Design review of a minibinder against acyl carrier protein from Mycobacteriales

Target sequence: MATQEEIIAGLAEIIEEVTGIEPSEVTVDKSFVDDLDIDSLSMVEIAVQTEDKYGVKIPDEDLASLRTVGDAVNYIQKLEAEGVQATNDNE

Starting binder sequence: SDEEREEEYEEIIFEVYAYLQSDDLSERVLEIYRDALEEIARDARSPKLKRVARMLLKMVERALRELRQ

The predicted pose of the binder on its target:
């Protein structure tokens, strides 16, 4: 499973590719809209690349609820953990 | 006008993204969205709209291939 630090780094790379924001600015306390100035269309682009990288789907309603980098990191980590456990956690 | 069209394109982008996350994908709806995304990729003025449309277009085409097997 990816660590929180690994997920932060991966997300920062995606945000840099989409927006040009330096990875060093992408910390868990930053709000995508308020602090990083990422608009809704860029959020869709980031979500698509994140889904592809981690093999997850992010429902539209959950995407709207992820306000900060930390929210997204925790969400991705949770989905990865559930995916791994689902293969061996039957019964 | 041009601003209204760009706003409509953005709404289509959000609609397609939300649709692709659902479990009830249909070939007919995917074909409609593919055509709409191709229009956005060709005609939008915003480079970001064009880029996102192309990303979603790849997803729609992948979904079509999987349905058609």
């Amino acid at each position: 499973m990816a660590t929180q630090e690994e997920i932060i780094a991966g997300l920062a790379e995606i945000i840099e590719e989409v927006t040009g924001i330096e990875p060093s600015e992408v910390t868990v306390d930053k709000s995508f809209v308020d602090d990083l100035d990422i608009d809704s269309l860029s959020m869709v682009e980031i979500a698509v690349q994140t889904e592809d990288k981690y093999g997850v789907k992010i429902p539209d309603e959950d995407l709207a609820s992820l306000r900060t980098v930390g929210d997204a990191v925790n969400y991705i980590q949770k989905l990865e953990a559930e995916g791994v456990q689902a293969t061996n956690d039957n019964e | 006008s041009d601003e209204e069209r760009e706003e409509e394109y953005e709404e289509i982008i959000f609609e397609v993204y939300a649709y692709l996350q659902s479990d009830d994908l249909s070939e007919r709806v995917l074909e409609i969205y593919r055509d709409a995304l191709e229009e956005i990729a060709r005609d939008a003025r915003s480079p970001k709209l064009k880029r996102v449309a192309r990303m979603l277009l790849k997803m729609v085409e992948r979904a079509l291939r999987e349905l058609r097997q």

Every structure and binding outcome here is computed from a model rather than measured.

In predicted binding, Y17I+M55Y is a large step backward from the template, the best design so far and initially the starting binder. Y17, on binder helix 1, packs against target V44, V48, E51 and L63 and hydrogen-bonds to E51 and the I58 backbone. M55, on helix 3, lies against target E45, V48 and Q49. Isoleucine cannot make those hydrogen bonds, but the variant has no reliable pose to examine.

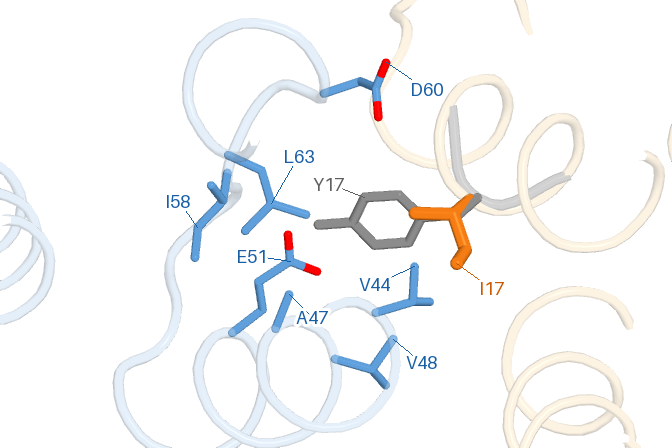
Y17I is overlaid on the earlier pose near target V44, V48, E51 and I58, with the old side chain gray, the new one orange and target residues blue. The close-ups each come from a single predicted structure, whose polar contacts are dashed; a bond that most other predictions lack is treated as absent in the text.

For F14H+M55Y, binding probably deteriorates. F14, on helix 1, covers target S40, L41 and V44, whereas the more polar histidine only grazes D39 and L41. The binder docks differently, with Y55 against target S40, M43, V44, L63 and A64. Either mutation could drive the shift.

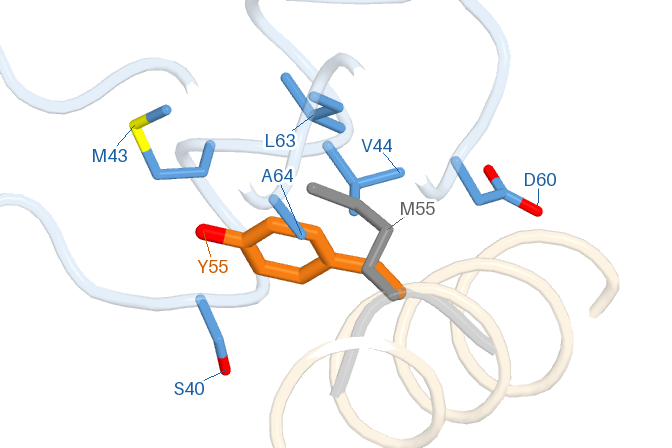
M55Y is shown near target S40, M43, V44 and L63, with the old binder overlaid on the new pose.

With L20Q+Q21G on helix 1, the binder plausibly binds about the same. Either residue at position 20 only brushes target K57, and glycine gives up Q21's packing on target P59, which appears dispensable here. The template stays.

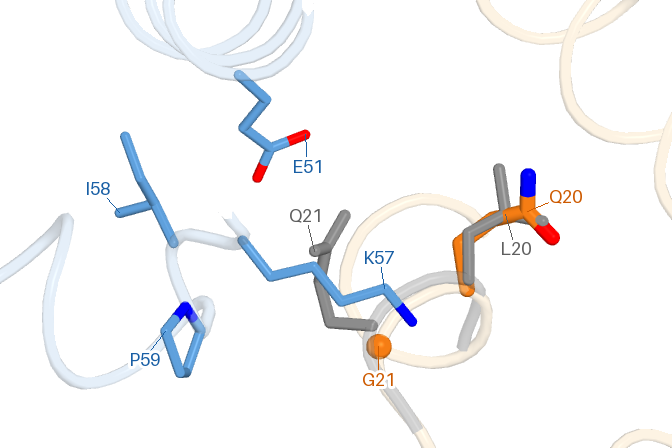
Q21G and L20Q are shown with target E51, K57, I58 and P59.

The next variant is A41I+M59R, and the predicted outcome is an improvement. Binder position 41, on helix 2, makes no lasting target contact either way. On helix 3, R59 keeps methionine's packing on target V48 while adding a hydrogen bond to its backbone and salt bridges to E51 and D52. A positive charge at this acidic patch is the likelier explanation, and both mutations enter the template.

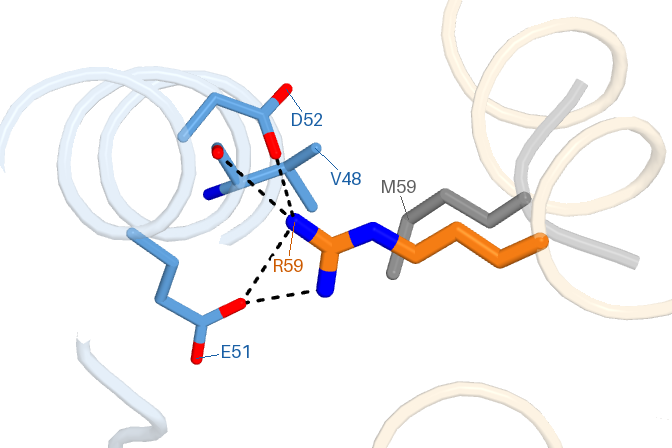
M59R is shown with target V48, E51 and D52.

In modeled binding, L49A+R51Q is neither a gain nor a loss, and is not kept. These helix 3 mutations give up most contact with target L41 and the salt bridge to E45, respectively. Binder Y17 gains target A47, and binder V52 moves from E45 to V44, which may compensate.

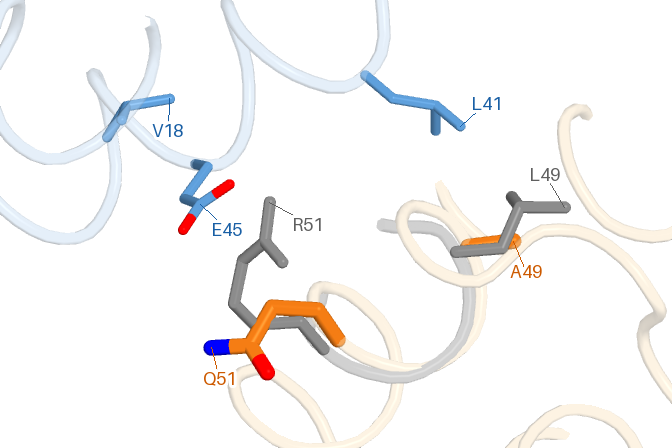
R51Q and L49A are shown with target V18, L41 and E45.

For F14L+D23P, binding probably improves, and both mutations carry forward. Leucine retains only target S40, while loop position 23 has no steady target contact before or after. Binder Y17 gains target A47 but loses its I58 hydrogen bond, A18 loosens from D60, and Q21 moves from P59 to D60. These contacts do not explain the gain, though proline might stiffen the loop.

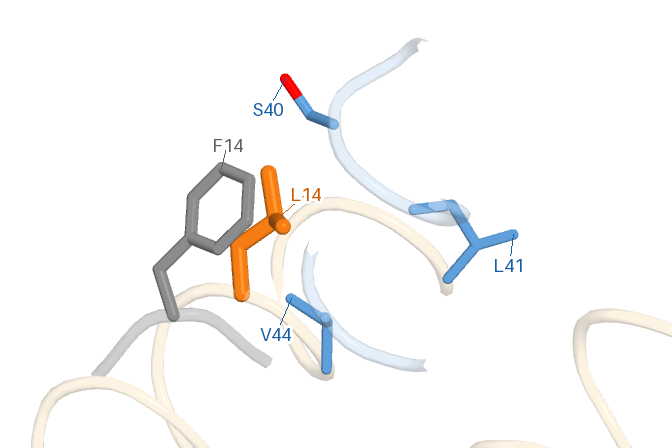
F14L is shown with target S40, L41 and V44.

With A18N+Q21F on helix 1, the binder plausibly binds much worse. N18 packs on target D60, which alanine only grazes. F21 lies against target K57, I58 and P59 but cannot make the hydrogen bonds that Q21 now forms with E51 and the I58 backbone. Binder Y17 regains its I58 bond and loses A47. Lost polar pairing or crowding at position 18 could be responsible.

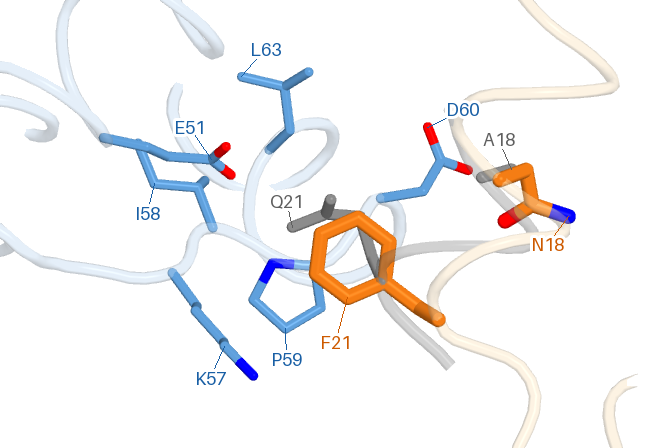
Q21F and A18N are shown with target E51, K57, I58, P59 and D60.

The next variant is L14F+Q21H, and the predicted outcome is an improvement. The restored F14 again covers target S40, L41 and V44. H21 packs on target K57, I58 and P59, as phenylalanine does, yet keeps glutamine's hydrogen bond to E51. The I58 backbone bond passes to binder Y17, and both Y17 and A18 pack on target D60. Both mutations join the template, and their contributions cannot be separated.

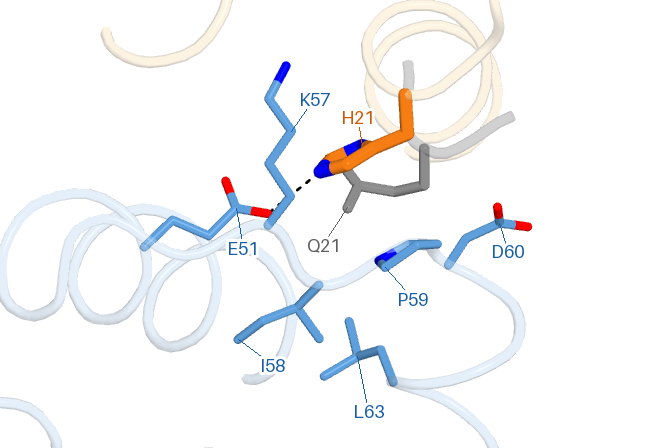
Q21H is shown with target E51, K57, I58, P59 and D60.

In predicted binding, Y17F+K48R is a large step backward. On helix 3, R48 reproduces lysine's salt bridge to target D39, hydrogen bond to S42 and packing on L41. F17 keeps most of tyrosine's packing but loses target L63 and both hydrogen bonds, to E51 and the I58 backbone. The missing hydroxyl is therefore the likelier cause.

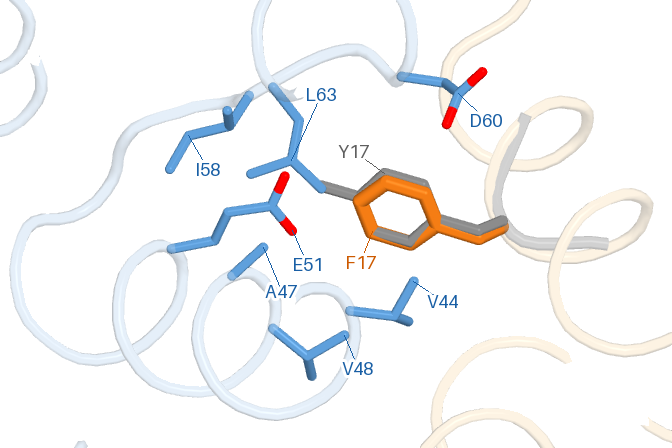
Y17F is shown with target V44, V48, E51, I58 and L63.

For I13V+R59K, binding probably deteriorates. On helix 1, the shorter valine only skims target L41 and V44, and binder E10 takes up packing on L41. K59 preserves both salt bridges and packs on target V48, but lacks arginine's hydrogen bond to that backbone. Either loss may matter.

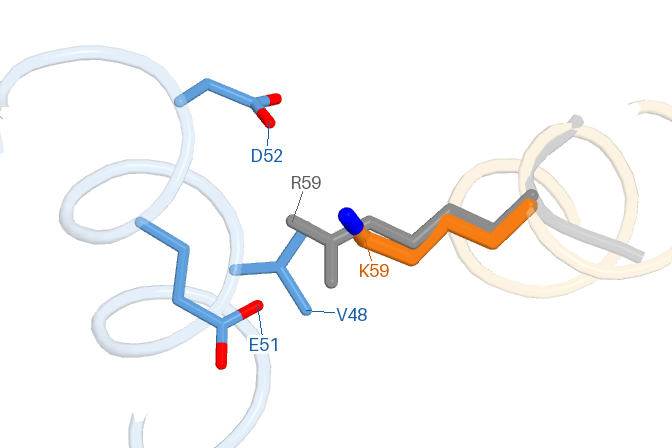
R59K is shown with target V48, E51 and D52.

With I13V+H21R, the binder plausibly binds much worse. V13 again falls short of target L41. R21 trades histidine's E51 hydrogen bond and loop packing for a salt bridge to target D60 and a hydrogen bond to the I58 backbone. Binder Y17 loses its own I58 bond and its packing on D60 and L63, suggesting that the long arginine competes with it.

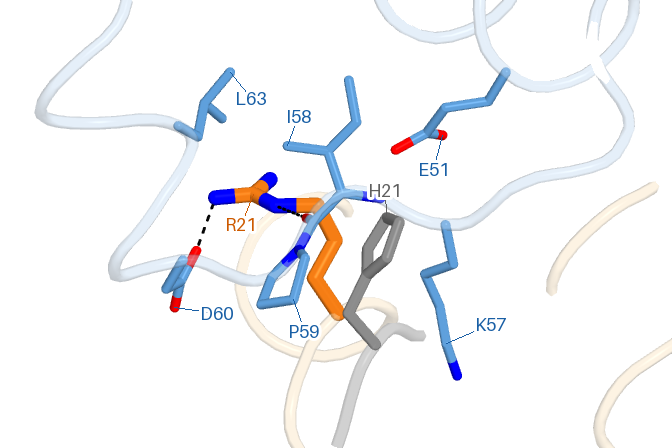
H21R is shown with target E51, I58, P59, D60 and L63.

The next variant is F14K+V52Y, and the predicted outcome is a steep decline. K14 hydrogen-bonds to target S40 but abandons L41 and V44. On helix 3, Y52 keeps valine's contacts with target L41 and E45 and adds a hydrogen bond to E45. Binder K48 and L49 both leave L41, and K48 loses its D39 salt bridge. Added charge and bulk may disrupt this hydrophobic patch.

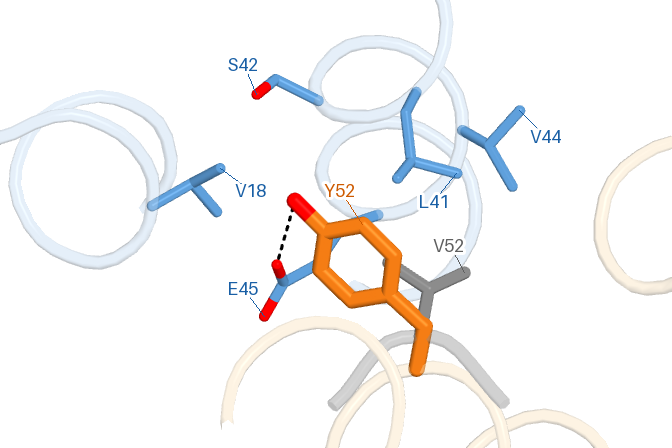
V52Y is shown with target L41, S42, V44 and E45.

In modeled binding, R51Q+M55W is a step backward. Q51 replaces the salt bridge to target E45 with a hydrogen bond. W55 touches the same residues as methionine, but binder R59 loses its bonds to target D52 and the V48 backbone. Since R51Q was part of an earlier neutral pair, tryptophan's bulk is the likelier problem.

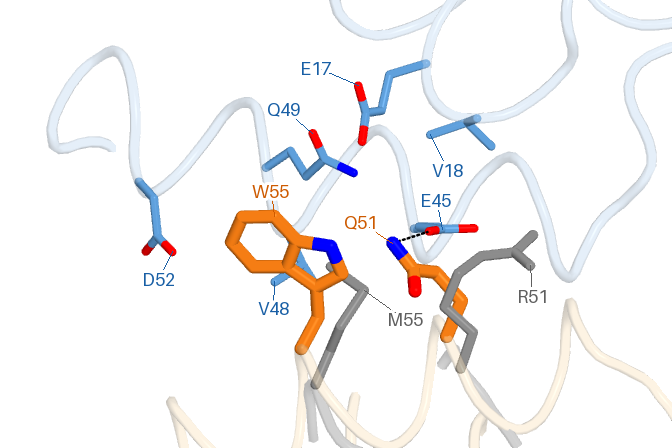
M55W and R51Q are shown with target E45, V48, Q49 and D52.

For R51G+R59K, binding probably deteriorates. Glycine loses the contact with target E45 and may destabilize helix 3. K59 again keeps the salt bridges without the hydrogen bond to the target V48 backbone, and binder K48 loses its bridge to D39. No single loss can be blamed.

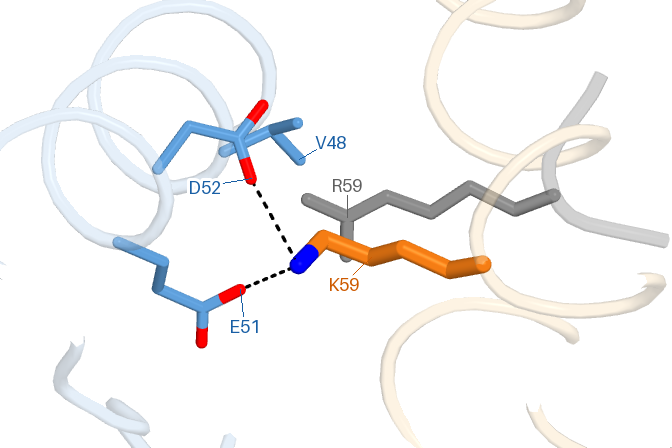
R59K is shown with target V48, E51 and D52.

With K48V+V52H, the binder plausibly binds much worse. Valine cannot replace lysine's polar bonds to target D39 and S42, and histidine puts a larger, polar ring where binder V52 meets target L41. These explanations are tentative because the model finds no dependable pose.

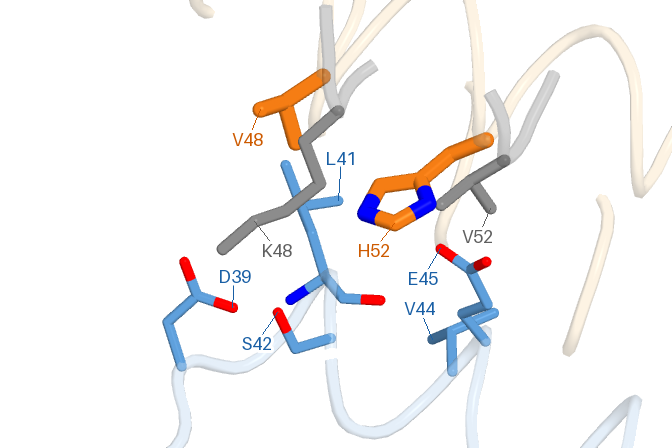
V52H and K48V are shown with target D39, L41, S42 and E45.

The next variant is Y17P+R51W, and the predicted outcome is a steep decline. Proline removes tyrosine's ring and hydroxyl and may kink helix 1, while tryptophan cannot form the salt bridge to target E45. The docking is too uncertain to assign new contacts.

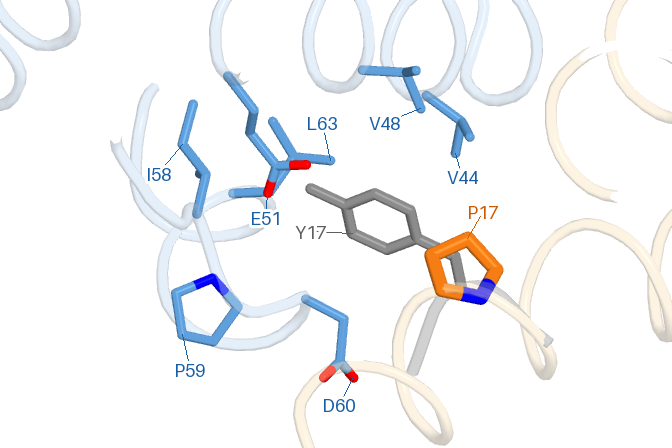
Y17P is overlaid on the earlier pose near target V44, V48, E51 and I58.

The best design overall is the L14F+Q21H variant, which differs from the start by Q21H+D23P+A41I+M59R. It is predicted to bind far better than the starting binder, with a confidently modeled interface.

Final binder sequence: SDEEREEEYEEIIFEVYAYLHSPDLSERVLEIYRDALEEIIRDARSPKLKRVARMLLKRVERALRELRQ

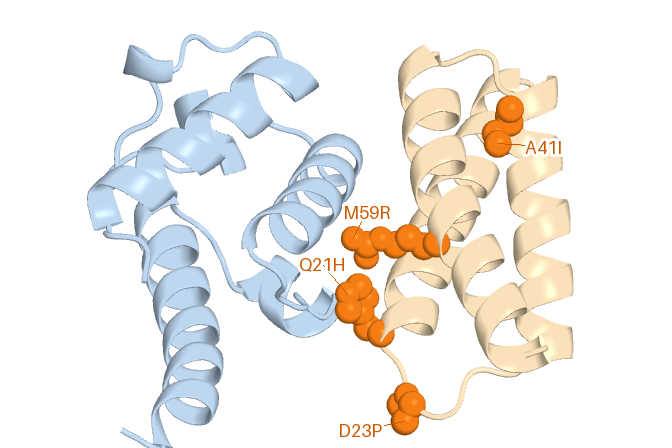
The final complex shows the target in pale blue, the binder in pale orange and side chains that differ from the start as orange spheres.

The predictions favor hydrophobic packing on target L41, V44 and V48, bordered by polar partners, although mutations always came in pairs and single-position preferences are inferences. Binder Y17 appears central, with its ring on the hydrophobic surface and its hydroxyl available to target E51 and the I58 backbone. I13, F14, V52 and M55 supply the surrounding packing, and leucine is also tolerated at position 14. H21 combines a ring against the target's K57 to P59 loop with a hydrogen bond to E51.

At the acidic edges, the models favor binder R59 for target E51, D52 and the V48 backbone, and a basic residue at binder position 48 for target D39 and S42. Binder L49 and R51 appear more forgiving. The predictions argue against replacing Y17, shortening I13, putting polar or charged residues at 14, adding aromatic bulk at 52 or 55, using phenylalanine or arginine at 21, or substituting lysine for R59.